User: The target is ATP-dependent Clp protease adapter protein ClpS from Corynebacterium efficiens.

Target sequence: MCSSPSAPTAEPDVEMDVHTVSSENLPWLCIVWDDPVNLMSYVTYVFQTVLGYSRKRANELMMQVHTEGKAVVSSGEKDKVEGDVKKLHVAGLWATMQQAG

Starting nanobody: EVQLVESGGGLVQPGGSLRLSCAASGFTYFSLIDYWVRQAPGKGLEWVSEINHDGSYTKYPDSVKGRFTISRDNAKNTLYLQMNSLRPEDTAVYYCAKLVIDPYLTRFEYRGQGTLVTVSS

Predicted starting complex, target first:
Amino acid sequence: MCSSPSAPTAEPDVEMDVHTVSSENLPWLCIVWDDPVNLMSYVTYVFQTVLGYSRKRANELMMQVHTEGKAVVSSGEKDKVEGDVKKLHVAGLWATMQQAG
Amino acid sequence: EVQLVESGGGLVQPGGSLRLSCAASGFTYFSLIDYWVRQAPGKGLEWVSEINHDGSYTKYPDSVKGRFTISRDNAKNTLYLQMNSLRPEDTAVYYCAKLVIDPYLTRFEYRGQGTLVTVSS
């Protein structure tokens, strides 16, 4: 245990690029966009049932959609993310995909 | 406030096993890649393993493939590294790291403070 609650925590900026060994193949992203038709509780429910999130995590992602206009909700290889986008479309959510990076 | 806290390091004999844990707290953005890196005395950082948010994708360098297994428990916000068949050359400070992405696709990298693993008779 190298830190306490009052000590510096992990830094958000990139002071050393320790990720470069694996960064050449960044995954695809599934992005859900806010829309006025869907209730917040329904979006949370879809994130739980379609994407397998806990209620707490699904609610956190739904709040990002609500407050920021969108959220990244899934990532992986292209085929996996295509499947996630399709399932979200079937559930009536506005979802798109793009490659990270 | 975000935190990554590693634990589980220690002294172990060659051929032994250890399981490292990394407890994450305060993170709300989507976790793109979680990973372990290590730094042996007098050497640079070496990537050791990575895993995506739901565990559907894992990757290892040849130096540890077959001996180390990364996993995660999203209910506990905890990342694990199971290290088997440990060798003296695995002696290092092990750091967990998290690459997150915000809704505007800006990436942020966080690294814990590390846990020491010593493999020695």

Model: All structures and binding outcomes here are predictions from modelled complexes, not measurements.

User: Numbering each chain sequentially, what does the binder edit Asp102→Gly do in CDR3?

Model: It is predicted to be damaging, so the starting design remains the reference. Asp102 only grazes target Val72, and glycine has no lasting contact. The pose shifts: binder Pro103 leaves target Glu68 and Lys70, and binder Tyr29 replaces Tyr104 in hydrogen bonding to that glutamate. Added loop flexibility may contribute in this setting.

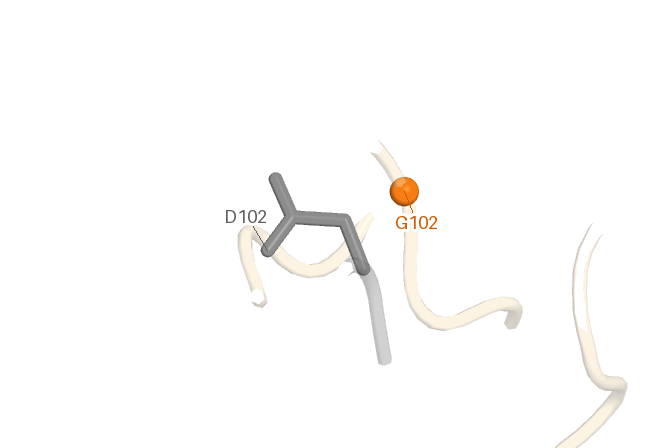
Asp102→Gly, with the old side chain gray and the new orange; target residues, otherwise blue, are too distant to appear. Each close-up shows one of several predicted models, with close polar atoms joined by dashes; the discussion ignores those that don't recur across predictions.

User: What about Phe30→Tyr, His53→Thr, Leu99→Tyr and Ile101→Trp?

Model: This step is predicted to be severely damaging. In the reference, binder Phe30, His53 and Ile101 together cover the target strand from Val72 to Ser75, while Leu99 has no stable contact. The variant cannot be placed reliably, and no single edit can be blamed.

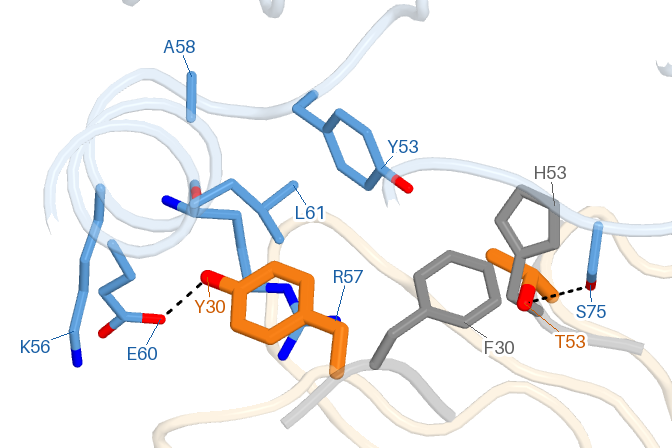
Phe30→Tyr and His53→Thr, with target residues including Tyr53, Arg57 and Ser75.

User: And Tyr29→Lys, His53→Trp, Ile101→Phe and Pro103→Gly?

Model: Heavy damage is predicted here too. The edits alter two residues on that strand, along with Tyr29, whose backbone bonds to target Arg57, and Pro103, which rests against target Glu68 and Lys70. The new pose is too uncertain to interpret.

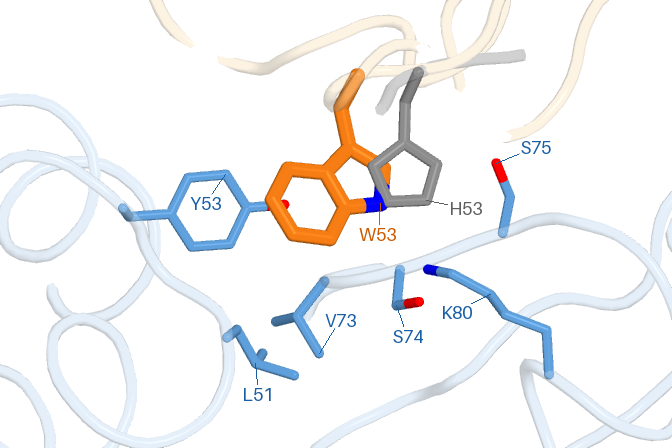
His53→Trp near target Tyr53, Ser74, Ser75 and Lys80.

User: How do Tyr29→Phe, Phe30→Tyr, His53→Trp and Arg107→Pro fare?

Model: Together they are predicted to be strongly damaging. Phe30 and His53 originally lie against the target strand, whereas Arg107 just brushes target Leu26 and Gly101. No dependable pose emerges, leaving the cause unresolved.

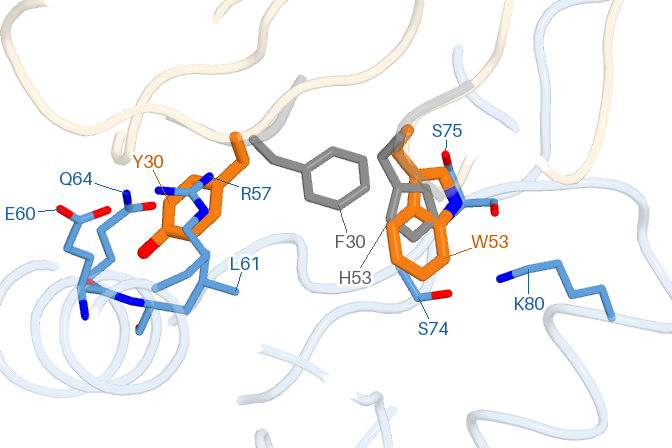
Phe30→Tyr and His53→Trp laid onto the reference pose, near target Arg57, Gln64, Ser75 and Lys80.

User: What happens with Phe30→Leu and Asp102→Asn?

Model: The pair is predicted to be damaging. Leu30 keeps target Val72, Val73 and Ser74 but loses Ser75, and Asn102 skims Val72 as aspartate does. Target Glu68 trades its hydrogen bond from binder Tyr104 to Tyr29. Leucine may cover the strand less fully than a flat ring, though neither edit is isolated.

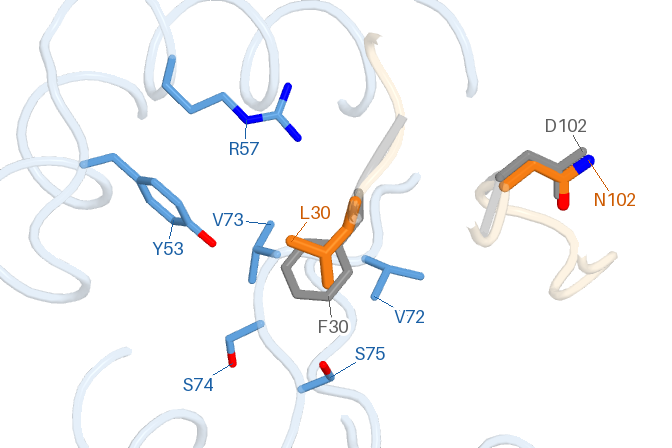
Phe30→Leu and Asp102→Asn, with target Tyr53, Arg57 and Val72 through Ser75.

User: What of His53→Trp, Pro103→Arg, Arg107→Leu and Phe108→Lys?

Model: This step is predicted to be advantageous, and all four edits enter the reference. Trp53 retains histidine's contacts with target Ser74 and Ser75, reaches target Tyr53 and hydrogen bonds to the Ser75 backbone. Its larger ring, bearing an NH donor, plausibly suits this partly aromatic, partly polar patch.

Arg103 exchanges proline's packing for a backbone hydrogen bond to target Lys70, Leu107 settles against target Leu26, and position 108 still has no regular partner. The shifted pose costs binder Asp54 its salt bridge to target Lys80, while binder Tyr29 takes over target Glu68 from Tyr104. Credit belongs to the set.

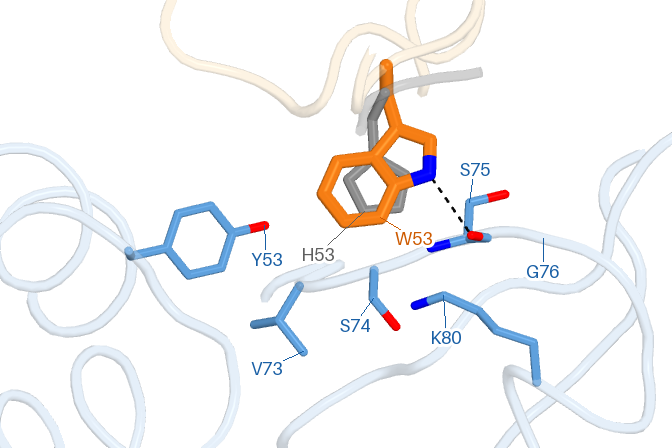
His53→Trp beside target Tyr53, Ser74, Ser75 and Lys80.

User: What does Thr58→Lys do?

Model: It is predicted to be tolerated, with essentially no change, and is not carried forward. The pose moves, but neither side chain at this CDR2 position consistently meets the target.

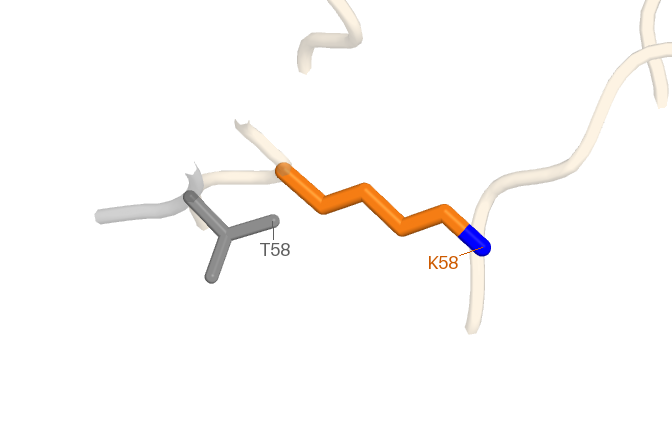
Thr58→Lys, with no target residue close enough to draw.

User: How about Phe30→Ile, Leu32→Ile, Arg103→Pro and Glu109→Asp?

Model: The prediction is a severely damaging step. Ile30 loses target Val73 and Ser75, and Asp109 loosens contact with target Met16. Ile32 adds target Leu29 and Ser75, and Pro103 keeps the backbone bond to target Lys70, which binder Leu105 leaves. Reduced strand coverage at position 30 is one possible cause.

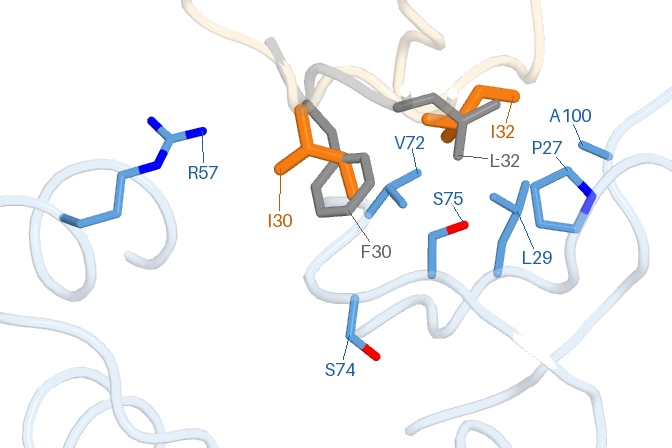
Phe30→Ile and Leu32→Ile near target Pro27, Leu29, Val72 and Ser75.

User: And Leu107→Tyr alone?

Model: That edit is predicted to be damaging. Tyrosine keeps target Leu26 and adds Ala100, while the shifted pose lets the binder Tyr29 backbone bond to target Arg57. These gains do not explain the setback.

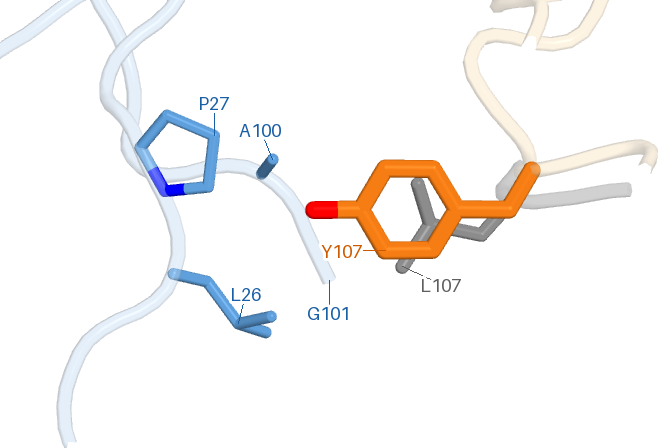
Leu107→Tyr with target Leu26, Pro27, Ala100 and Gly101.

User: What follows from Leu32→Val, Ile101→Asn, Arg103→Lys and Glu109→Tyr?

Model: They are predicted to be highly damaging. In the reference, these positions meet target Pro27, Leu29, Val72, Lys70 and Met16; the variant has no trustworthy placement. Polar asparagine may suit Ile101's nonpolar partners, Leu29 and Val72, poorly, but the edits cannot be separated.

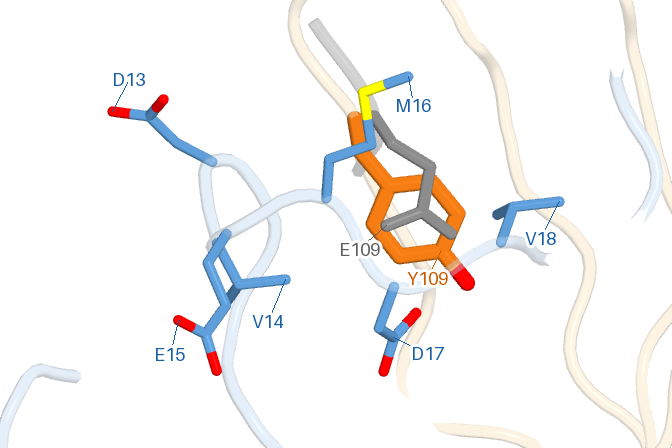
Glu109→Tyr beside target Asp13 through Val18.

User: What about Leu32→His with Asp102→Gly?

Model: This pair is predicted to be advantageous and joins the reference. His32 preserves leucine's contact with target Pro27 while also touching and hydrogen bonding to Ser75, as a polar ring can. Position 102 has no persistent contact before or after. As the pose shifts, binder Leu105 gains target Leu29 and Gln98, and the binder Tyr29 backbone bonds to target Arg57. Since Asp102→Gly alone hurts the starting design, either histidine outweighs its cost or glycine behaves differently in the altered CDR3.

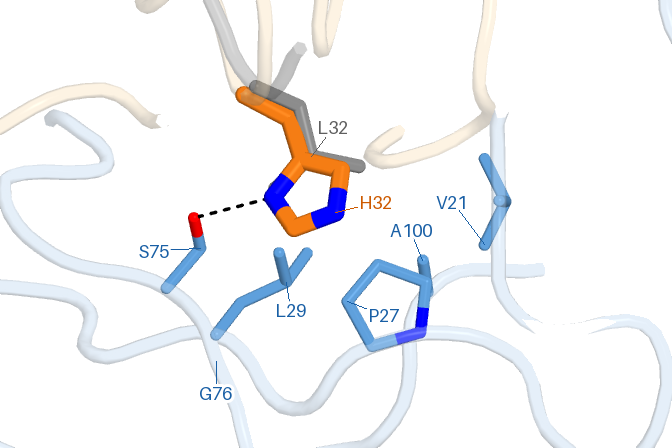
Leu32→His near target Pro27, Leu29, Ser75 and Gly76.

User: How does Tyr57→Asp fare?

Model: An advantageous result is predicted, and Asp57 is carried forward. The pose shifts, but neither residue at this CDR2 position holds a target contact, so the contacts leave the gain unexplained.

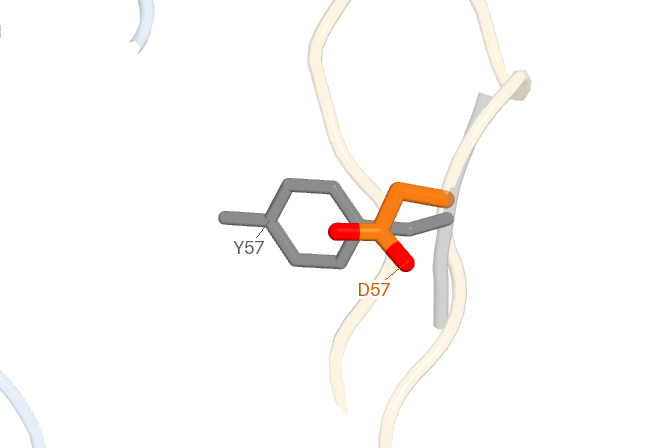
Binder Tyr57→Asp, with no target residue within drawing range.

User: And Tyr29→Gly with Phe30→Tyr?

Model: These are predicted to be severely damaging. Glycine removes the side chain that lies against target Gln64 and Glu68 and hydrogen bonds to the latter, while tyrosine adds a hydroxyl to the ring covering the strand. Either could matter, and no reliable pose remains.

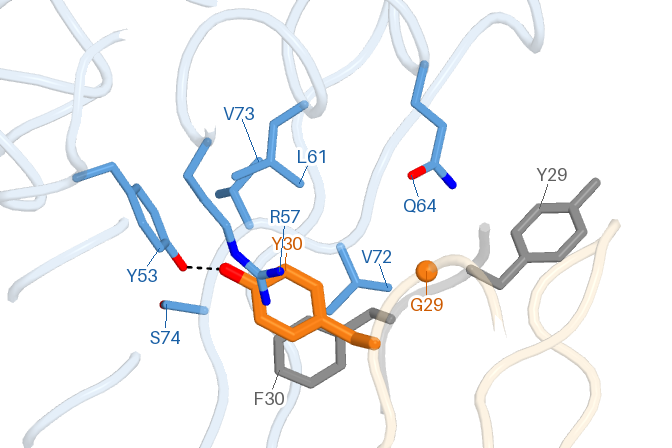
Tyr29→Gly and Phe30→Tyr near target Arg57, Gln64 and Val72.

User: What do Trp53→Ser and Leu107→His do?

Model: The step is predicted to be strongly damaging. Ser53 gives up tryptophan's contacts with target Tyr53, Ser74 and Ser75. Residue 107 moves from target Pro27 and Ala100 to Leu26 and forms hydrogen bonds with Gly101. Losing the large ring is a plausible cause, although histidine may contribute.

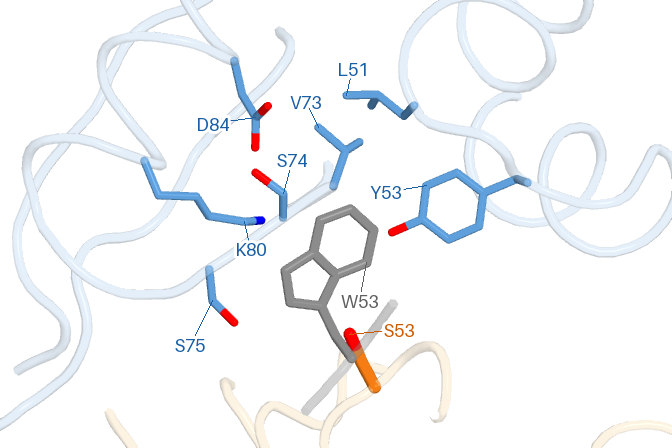
Trp53→Ser with target Tyr53, Ser74, Ser75 and Lys80.

User: What about Phe30→Tyr with Lys108→Val?

Model: Predictions mark this as very damaging. Tyr30 reaches target Tyr53 and bonds to the Ser75 backbone, while binder Trp53 loses its own bond there and its packing with Ser74 and Ser75. The two rings may compete for one site. Residue 108 also moves from target Val14 to Pro12, so the cause is not isolated.

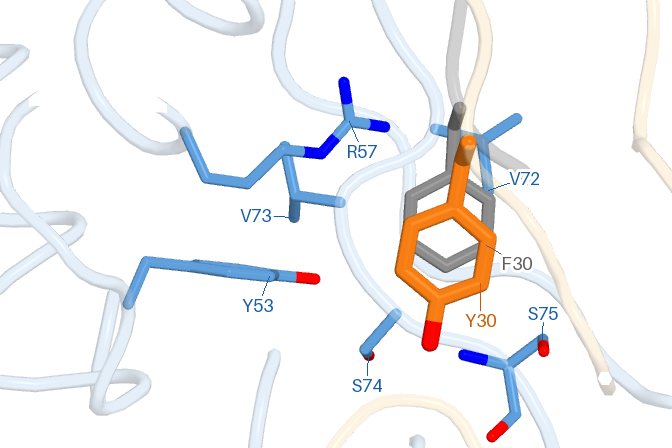
Phe30→Tyr beside target Tyr53, Arg57 and Val72 through Ser75.

User: And Glu109→Asp?

Model: It is predicted to be tolerated, making no clear difference, and the reference keeps glutamate. The shorter side chain touches target Met16 in place of an approach to the like-charged Asp17, without evident benefit.

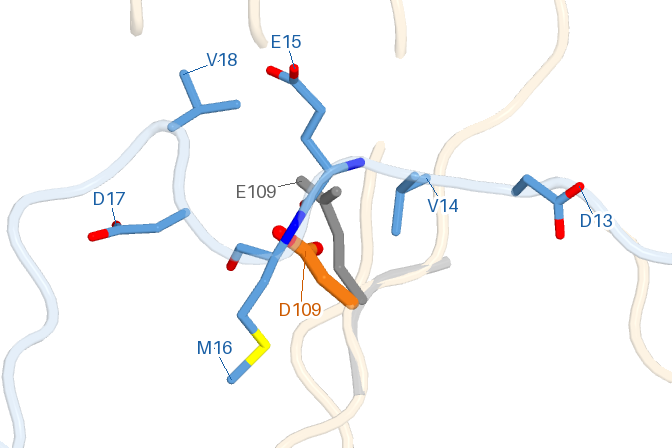
Glu109→Asp alongside target Asp13 through Val18.

User: Which design is best overall, and what does this target want?

Model: The best, predicted to be far better than the start and with a confidently modelled interface, carries Leu32→His, His53→Trp, Tyr57→Asp, Asp102→Gly, Pro103→Arg, Arg107→Leu and Phe108→Lys.

Final sequence: EVQLVESGGGLVQPGGSLRLSCAASGFTYFSHIDYWVRQAPGKGLEWVSEINWDGSDTKYPDSVKGRFTISRDNAKNTLYLQMNSLRPEDTAVYYCAKLVIGRYLTLKEYRGQGTLVTVSS

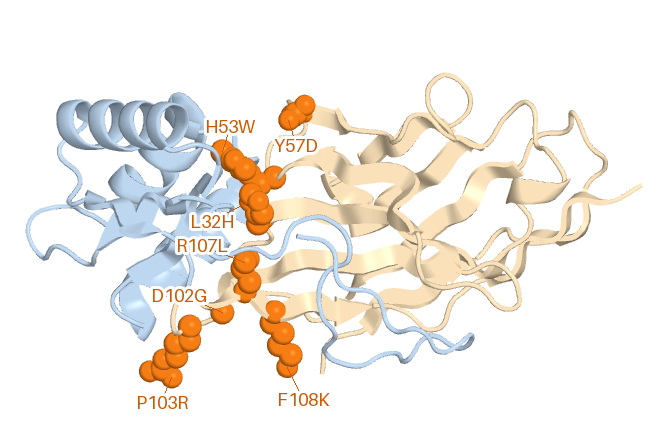
The final complex, with the target pale blue, the binder pale orange and changed side chains as orange spheres.

The predictions favor rings around the target's Val72 to Ser75 strand: binder Phe30 for coverage, with His32 and Trp53 adding hydrogen bonds to Ser75. Binder Tyr29 supplies a ring and hydrogen bond at the target's Gln64 and Glu68 helix. In CDR3, the favored design places nonpolar Ile101 and Leu105 against target Leu29, Leu107 against target Pro27 and Ala100, and the Arg103 backbone at target Lys70. Binder Asp57 is favored for unclear reasons, while positions 58 and 109 show some latitude.

The predictions argue against tyrosine at 107 and, on evidence from combined edits only, against shrinking Tyr29 or Trp53, replacing Ile101, or exchanging Phe30 even for tyrosine.